Side chains at the interface of a minibinder and a Sorangium protein

The surface this binder covers combines exposed strand edges, hydrophobic patches and loops, with charged residues scattered among them. It belongs to the Immunity MXAN-0049 protein domain-containing protein of Sorangium cellulosum. The binder has 66 residues, forming three strands and two helices.

Target sequence: MQGVKLPPDEAATVKRVVVETPMDEYPDHFMTLHGPVVSRRFIEALSRNGIDNFDGYHARLICPNIEIESYFVWNVVGRIACIDHGRAEYTTYKEKIARIQSLAIDESRTHGAKLFRLDEAPAVLLVAHDVRKAFASLTGVVLTEAEGWSDDHWF

Starting binder: MLYLIHQAPGSFLPEPSDDPDVIRVRPSDLVPLGAEAALWDARDAPPEEQRALVERIEAEVERRRR

Predicted complex (target, then binder):
């Protein structure tokens, strides 16, 4: 899901998230091969802070001894091209960003958006400073400053 | 000022599934956004390629623990 709404019949299909390990508390956010999966608490925290430009597709956590129905496949809707190409350092492969050595953002291009995908690298999710508090009580998620960020050498 | 959102440590590592309506994860110390970007890029890849990617991520996580 690259920030585009799913067709209605796919959106209505409830995903089953199989978690083979029993836990006392499951995280509010974790990555999957279908994108982030988040708790209802995660969604409500964002909504209370004025963030609503996402789709949540209902998901059921299937755990060894419980099923939890308060989870969603989370798809942030909206992409903004806001890399400051004169200050950023990145490597491309086939005209796509493959590595980011130092991210730099031209904030004048964001027009006050609170949550969005980086158009040049849509796996990168960005949030504005003034809504950081929405994430303070959530588990499984961290925020790091975008300026100067590097994706490290993962491969 | 803008901030990136990514998975915190001590969460899950994705696993491939043959059923498009089933999402699989297992416990792992998944590290920051670089791995998340690779997972994003592989989301539509064949299961064999997804499995190979997950194995590479695991190896890197173990290497970083040193």
């Amino acid at each position: 899901m690259q920030g585009v709404k799913l067709p209605p019949d796919e959106a209505a299909t409830v995903k089953r998230v199989v978690v083979e390990t029993p836990m006392d508390e499951y995280p509010d956010h974790f990555m999957t091969l279908h994108g982030p999966v988040v708790s209802r608490r995660f969604i409500e925290a964002l909504s209370r802070n004025g963030i609503d430009n996402f789709d949540g597709y209902h998901a059921r956590l299937i755990c060894p001894n419980i099923e939890i129905e308060s989870y969603f496949v989370w798809n942030v809707v909206g992409r903004i091209a806001c890399i400051d190409h004169g200050r950023a350092e990145y490597t491309t492969y086939k005209e796509k960003i493959a590595r980011i050595q130092s991210l730099a953002i031209d904030e004048s291009r964001t027009h006050g958006a609170k949550l969005f995908r980086l158009d040049e690298a849509p796996a990168v999710l960005l949030v504005a400073h003034d809504v950081r508090k929405a994430f303070a009580s959530l588990t499984g998620v961290v925020l790091t400053e975008a300026e100067g960020w590097s994706d490290d050498h993962w491969f | 000022m803008l901030y990136l959102i990514h998975q915190a440590p001590g969460s899950f590592l994705p696993e491939p599934s043959d059923d498009p309506d089933v999402i699989r994860v297992r416990p792992s110390d998944l590290v920051p956004l670089g791995a998340e970007a690779a997972l994003w890029d592989a989301r539509d890849a064949p299961p064999e390629e997804q499995r190979a990617l997950v194995e590479r991520i695991e190896a890197e996580v173990e290497r970083r623990r040193r």

Every structure and outcome here comes from computation, with no assay behind it. Each variant makes substitutions in the best design so far and is compared with that binder.

Is the binder predicted to bind better with Phe12His? In its second strand, Phe12 rests against target Val19, Met23, Pro27 and Phe30.

Prediction: No, worse. Histidine keeps only Val19 and Met23 of these, and is probably too polar for this hydrophobic patch.

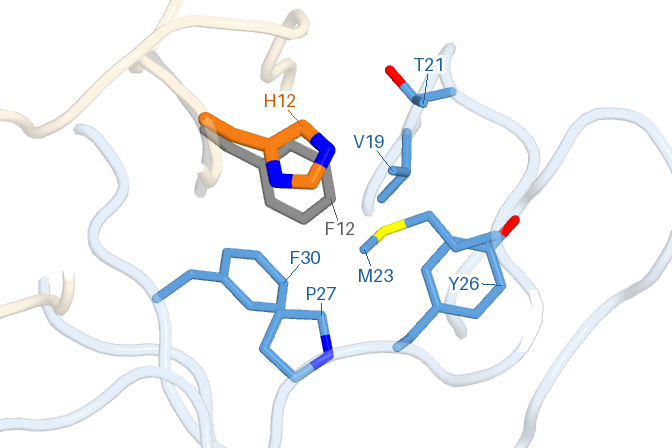
Phe12His, with the old side chain gray, the new one orange, and target residues including Val19, Met23 and Phe30 blue. Each close-up shows one of several predicted models, with close polar atoms joined by dashes; the description keeps to bonds found in a majority of the models.

What is the modelled consequence of Ile57Met, in the second helix, where isoleucine grazes target Trp154 and Phe155?

Prediction: Essentially unaltered binding. Methionine finds no steady partner, but there seems to be little contact to lose.

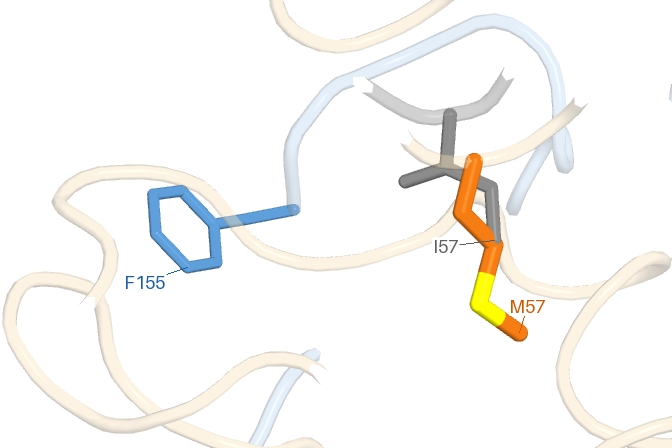
Ile57Met, with target Phe155.

What would you expect Trp40Glu to do to binding? This first-helix tryptophan touches target Met1, Gln2, Arg117, Pro122 and Ala123.

Prediction: Probably strengthen it. Glu40 touches target Gln2 and Gly35 and forms a salt bridge with Arg117, suggesting that complementary charge suits this site better than bulk. The substitution is carried forward.

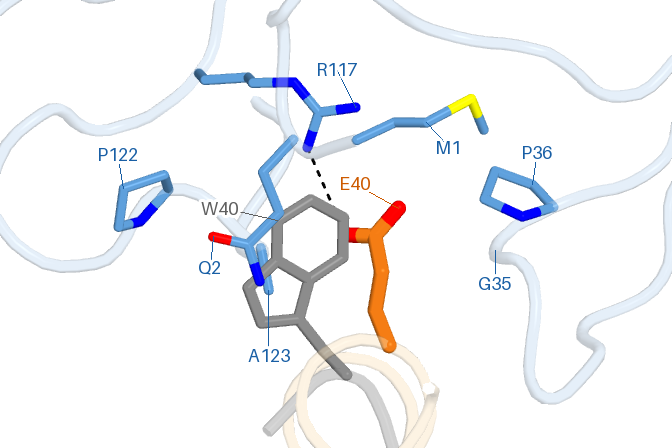
Trp40Glu, with target Gln2, Gly35 and Arg117.

With Tyr3Leu, Gln7Leu and Ala8Asp, would the modelled binder hold on more firmly? In the first strand, Tyr3 contacts target His129, Arg132 and Leu143 through Glu145, and Gln7 hydrogen-bonds to target Met31. Just beyond, Ala8 meets target Gly140 and Val141.

Prediction: No, less firmly. Both leucines only skim the target, and Asp8 loses a backbone hydrogen bond to target Gly140. Any of these losses could be responsible.

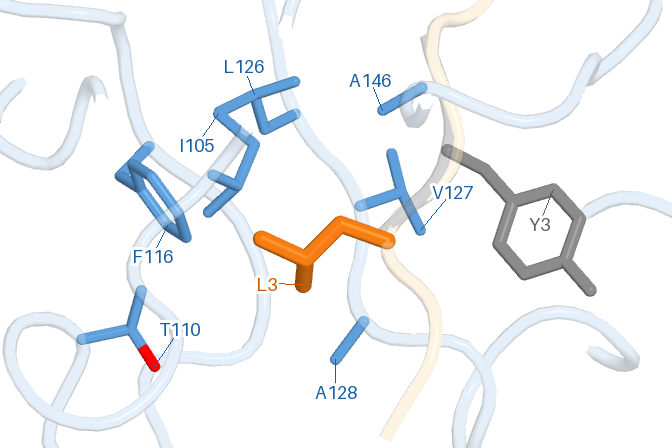
Tyr3Leu, with target Leu126, Val127 and Ala146.

Are Leu2Asn, His6Glu and Ile57Lys expected to strengthen binding? In the first strand, Leu2 nestles against target Ile105, Phe116 and Ala128, and His6 against target Thr144 and Trp149. Binder Ile57 now touches target Trp154.

Prediction: No, they probably weaken it. All three make new hydrogen bonds, but Asn2 gives up leucine's hydrophobic packing, which may outweigh them.

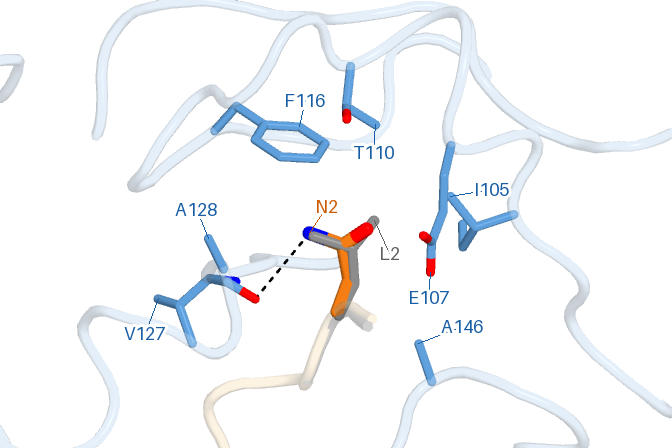
Leu2Asn, with target Ile105, Phe116 and Val127.

Does predicted binding survive Leu2Glu intact, with only that leucine on the hydrophobic patch replaced?

Prediction: No, it weakens. Glu2 leaves the patch and pairs its backbone with target His129 instead of Ala146. The cost of burying a charge plausibly shifts the strand.

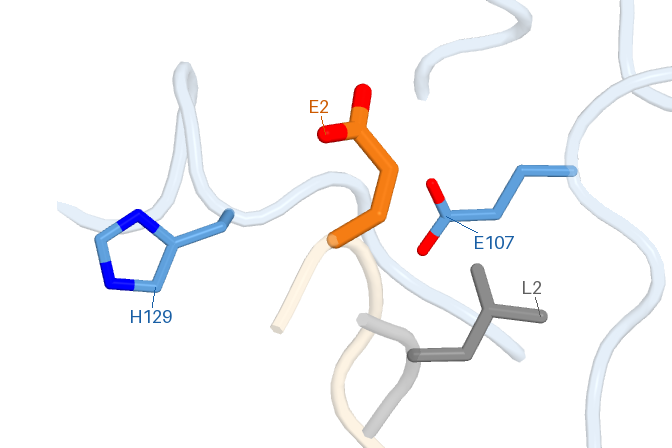
Leu2Glu, with target Glu107 and His129 and the old binder overlaid on the new pose.

Is binding predicted to be better with Ser11Thr, Gly34Ala and Glu36Met? Loop residue Ser11 lightly touches target Pro27, His29 and Phe30. In the first helix, Gly34 grazes target Trp149, Asp151 and Trp154, and Glu36 meets target Met31.

Prediction: No, worse. Ala34 meets target Asp151 and Met36 reaches target Trp154, but binder Ala35, Ile57 and Glu60 lose that tryptophan, perhaps a poor exchange.

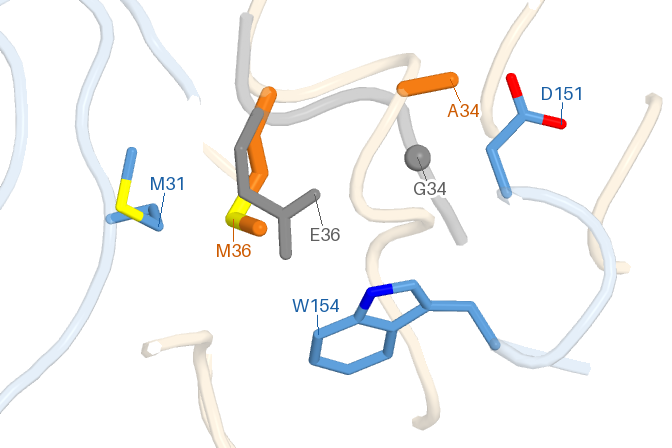
Gly34Ala and Glu36Met, with target Met31, Asp151 and Trp154 and the old binder overlaid on the new pose.

What is the computed effect of Tyr3Phe and Val31Phe? Tyr3 hydrogen-bonds to target His129, while loop residue Val31 has no steady target partner.

Prediction: Enhanced binding. Phe3 loses that bond but keeps the ring's packing, and Phe31 reaches target Met31. Added hydrophobic contact may help, though neither substitution is tested alone. Both are kept.

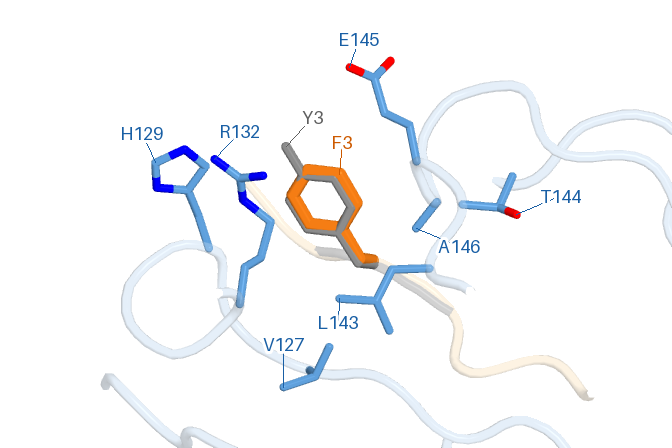
Tyr3Phe, with target His129, Arg132 and Leu143.

What would you expect from Phe12Leu, Glu36Ser and Ala37Val? Phe12 covers the patch around target Met23; in the first helix, Glu36 touches target Met31 and Ala37 grazes target Ala123.

Prediction: Probably stronger binding. Leu12 keeps most of its patch, Ser36 retains target Met31, and Val37 fits against target Ala123 and Trp149. That extra packing may contribute, but the credit belongs to the group, and all three are carried forward.

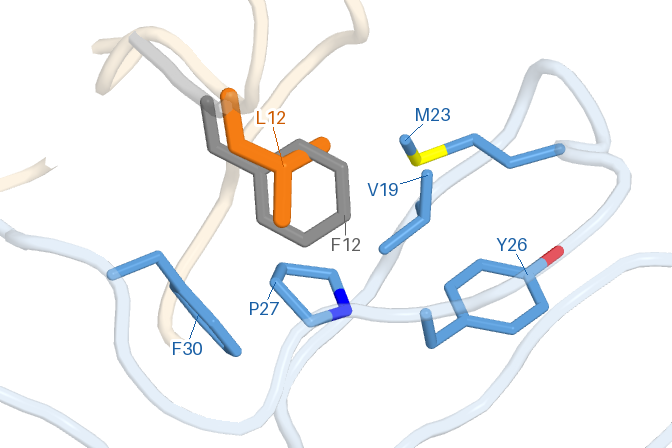
Phe12Leu, with target Met23, Pro27 and Phe30.

Would the modelled binder hold more firmly with Pro27Ala, Asp44Gln and Ile57Leu? Third-strand Pro27 touches target Val19, Thr21 and Met23, loop residue Asp44 hydrogen-bonds to the backbone of target Met1 and Gln2, and Ile57 meets target Trp154.

Prediction: No, less firmly. Leu57 keeps its partner, but Ala27 loses target Val19 and Gln44 loses the hydrogen bonds. Either loss could matter.

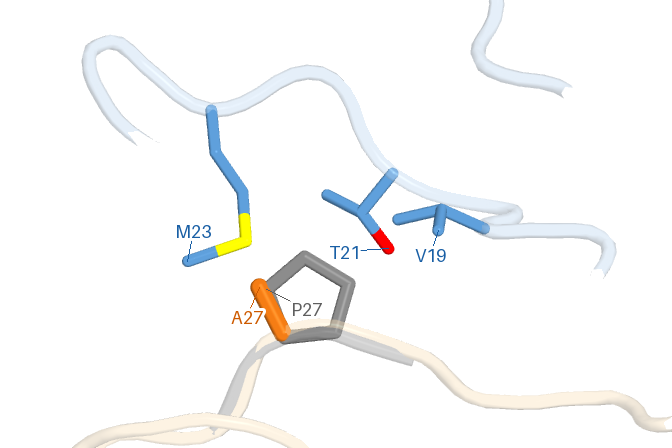
Pro27Ala, with target Val19, Thr21 and Met23.

Are Leu12Gln, Asp21Leu and Ile23Leu expected to strengthen binding? Leu12 sits on its hydrophobic patch, loop residue Asp21 forms a salt bridge with target Lys15, and third-strand Ile23 pairs with the backbone of target Arg16 and Val18.

Prediction: No, they probably weaken it greatly. The binder can no longer be placed reliably, so there are no new contacts to explain the result.

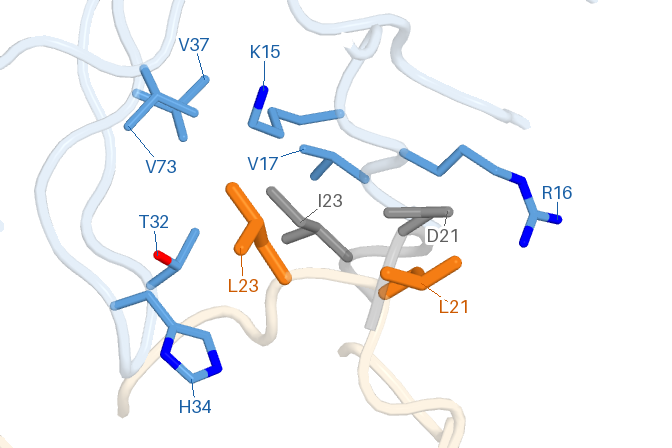
Ile23Leu and Asp21Leu, with target Lys15, Arg16 and Val17.

Does computed binding survive Ala8Leu and Val25Phe intact? Ala8 lies against target Gly140 and Val141, while third-strand Val25 pairs with target Val18 and touches Phe30.

Prediction: No, it weakens sharply. Both larger residues gain contacts, yet binder Pro20 and Asp21 lose their bonds to target Lys15. The bulk may displace that loop.

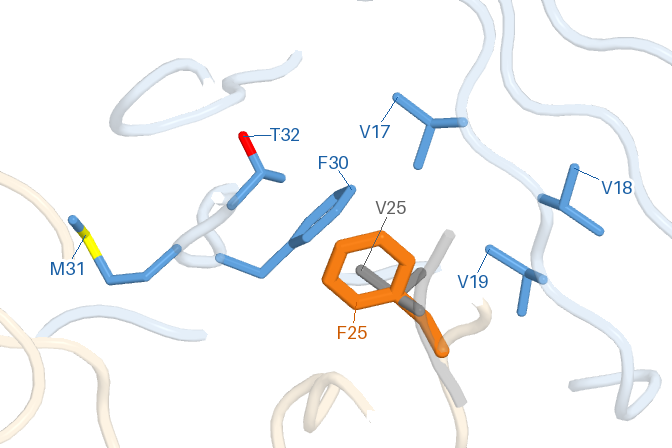
Val25Phe, with target Val17, Val19, Phe30 and Thr32.

Is the binder predicted to bind better with His6Leu? The histidine touches target Val142 and hydrogen-bonds to Thr144.

Prediction: No, about the same. Leu6 keeps only the backbone pairing with target Val142, suggesting that histidine's side-chain contacts are dispensable. The binder retains His6.

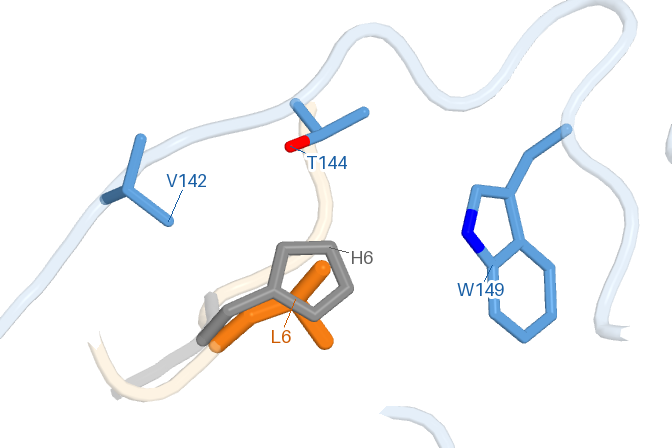
His6Leu, with target Val142, Thr144 and Trp149.

What is the modelled consequence of His6Arg, Gln50Tyr and Arg56Tyr? His6 contacts target Val142 and Thr144; in the second helix, Gln50 hydrogen-bonds to target Leu33 and Arg56 lies against target Trp154.

Prediction: Greatly reduced binding. Arg6 keeps its contacts and adds hydrogen bonds, but neither tyrosine steadily touches the target, which points tentatively to the helix substitutions.

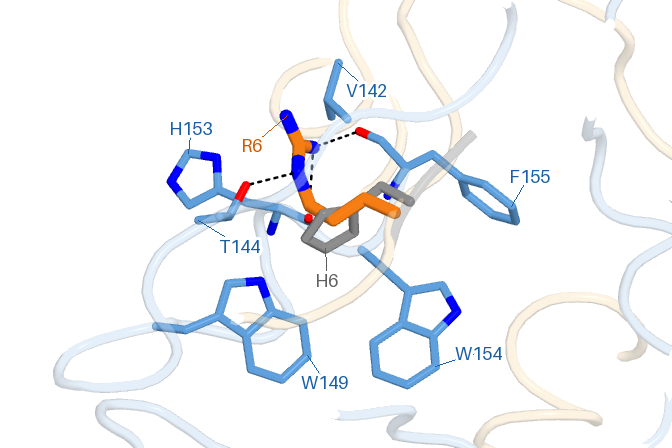
His6Arg, with target Thr144, His153 and Phe155.

What would you expect Ala35Ile to do, where the first helix meets target Trp154?

Prediction: Probably weaken binding. Ile35 touches the same tryptophan, while binder Phe31 loses target Met31. The branched side chain may disturb nearby packing.

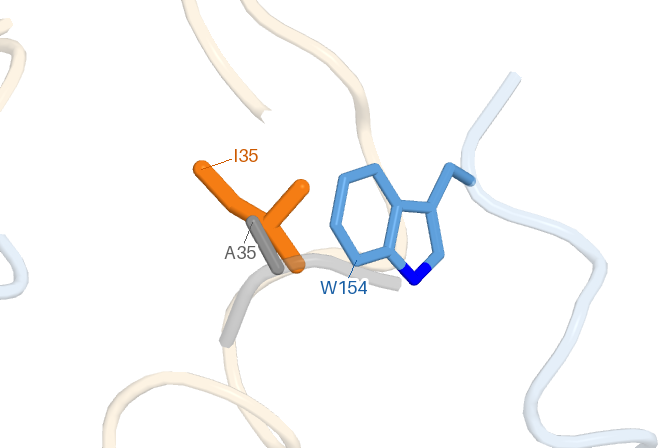
Ala35Ile, with target Trp154.

Would the predicted hold be firmer with Pro20Glu, Ala35Ile and Arg43Glu? Loop residue Pro20 bonds through its backbone to target Lys15, and Ala35 meets target Trp154. First-helix Arg43 hydrogen-bonds to target His34 and Trp74, close to the like charge of Arg117.

Prediction: No, far less firm. Ile35 keeps its partner, but Glu20 and Glu43 lose those bonds, and binder Asp21 loses target Lys15 and Arg16. These losses probably compound the cost of Ala35Ile.

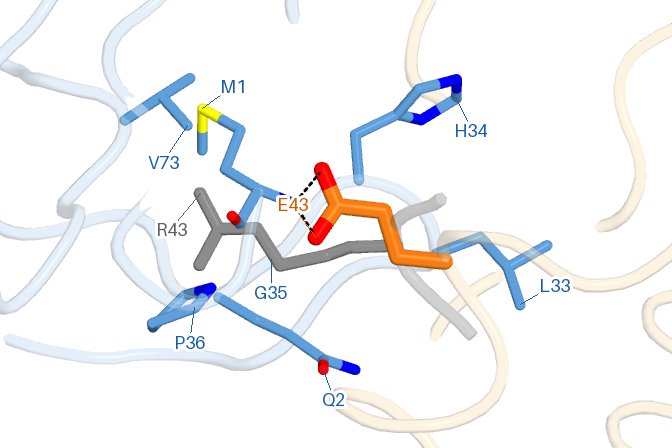
Arg43Glu, with target Met1, Gln2 and His34.

Are Val25Arg and Arg56Met expected to strengthen binding? Val25 contacts target Val18 and Phe30, and Arg56 contacts target Trp154.

Prediction: No, they probably weaken it greatly. Arg25 trades its strand pairing for contacts with target Met31 and Thr32, and Met56 has no steady partner. Both changes may contribute.

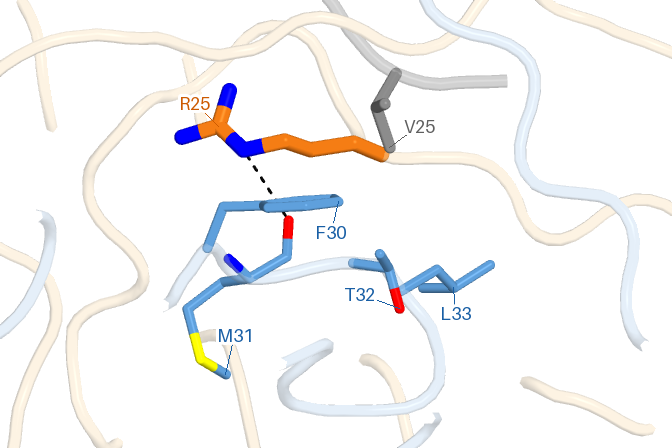
Val25Arg, with target Phe30, Met31 and Thr32 and the old binder overlaid on the new pose.

Does modelled binding survive Leu4Ile and Gln7Met intact? In the first strand, Leu4 touches target Val124, Leu126, Ala146 and Trp149, and Gln7 hydrogen-bonds to target Met31.

Prediction: Yes, essentially intact. Ile4 keeps most of the packing, and Met7 replaces the hydrogen bond with nonpolar contact, apparently an even trade overall. Neither is carried forward.

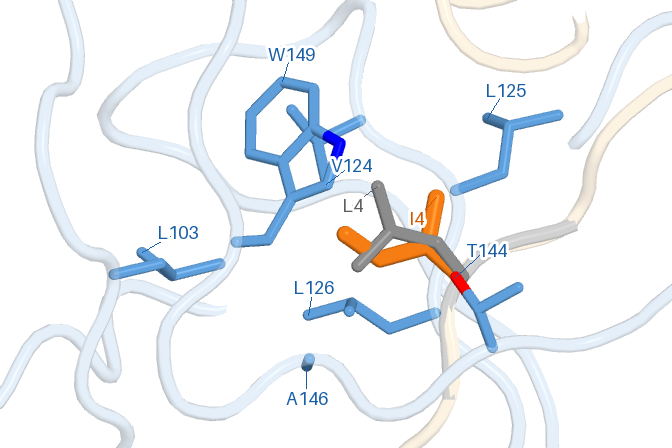
Leu4Ile, with target Val124, Leu126 and Trp149.

Is binding predicted to be better with Val22Pro? This third-strand valine only brushes target Arg16 and Val18.

Prediction: No, worse. Proline sits closer to both, but binder Pro20 and Asp21 lose their bonds to target Lys15 and Arg16. Its rigid ring probably distorts the entry to the strand.

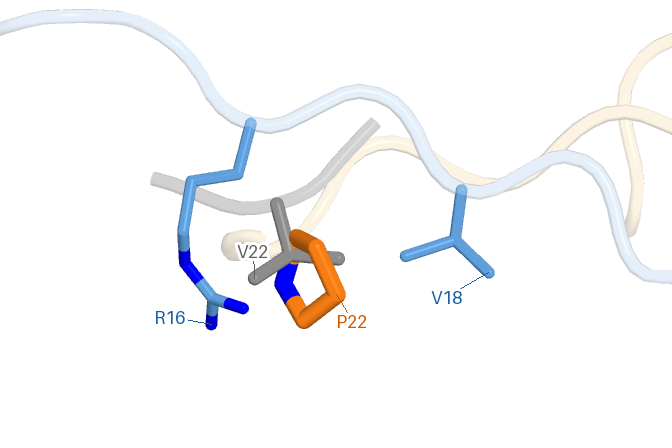
Val22Pro, with target Arg16 and Val18.

The best design overall carries Tyr3Phe, Phe12Leu, Val31Phe, Glu36Ser, Ala37Val and Trp40Glu. It is predicted to bind far better than the starting binder, with a confidently modelled interface.

Final binder: MLFLIHQAPGSLLPEPSDDPDVIRVRPSDLFPLGASVALEDARDAPPEEQRALVERIEAEVERRRR

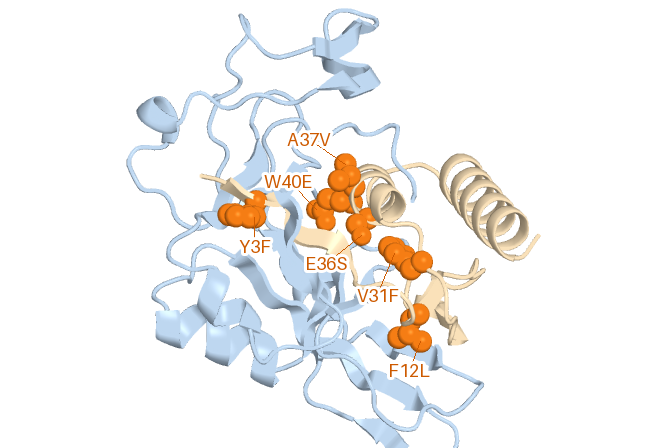
The final complex, with the target pale blue, the binder pale orange and side chains that differ from the start as orange spheres.

What does this target want from a binder? The predictions favor backbone pairing along the binder's first and third strands, supported by hydrophobic side chains: leucine at binder position 2, probably an aromatic ring at 3, leucine or isoleucine at 4, a nonpolar residue at 12 and probably a compact one at 25. Around the first helix, they favor alanine at 35 against target Trp154 and glutamate at 40 opposite target Arg117. Binder Phe31 and Val37 add packing, though their support comes only from combined substitutions. Positions 6 and 57 tolerate some change.

The predictions disfavor polar residues at binder positions 2 and 12, isoleucine at 35 and proline at 22. Less directly, they argue against bulk at 25, disturbing the loop that holds Asp21 against target Lys15, or giving up the contacts of binder Arg43, Gln50 and Arg56.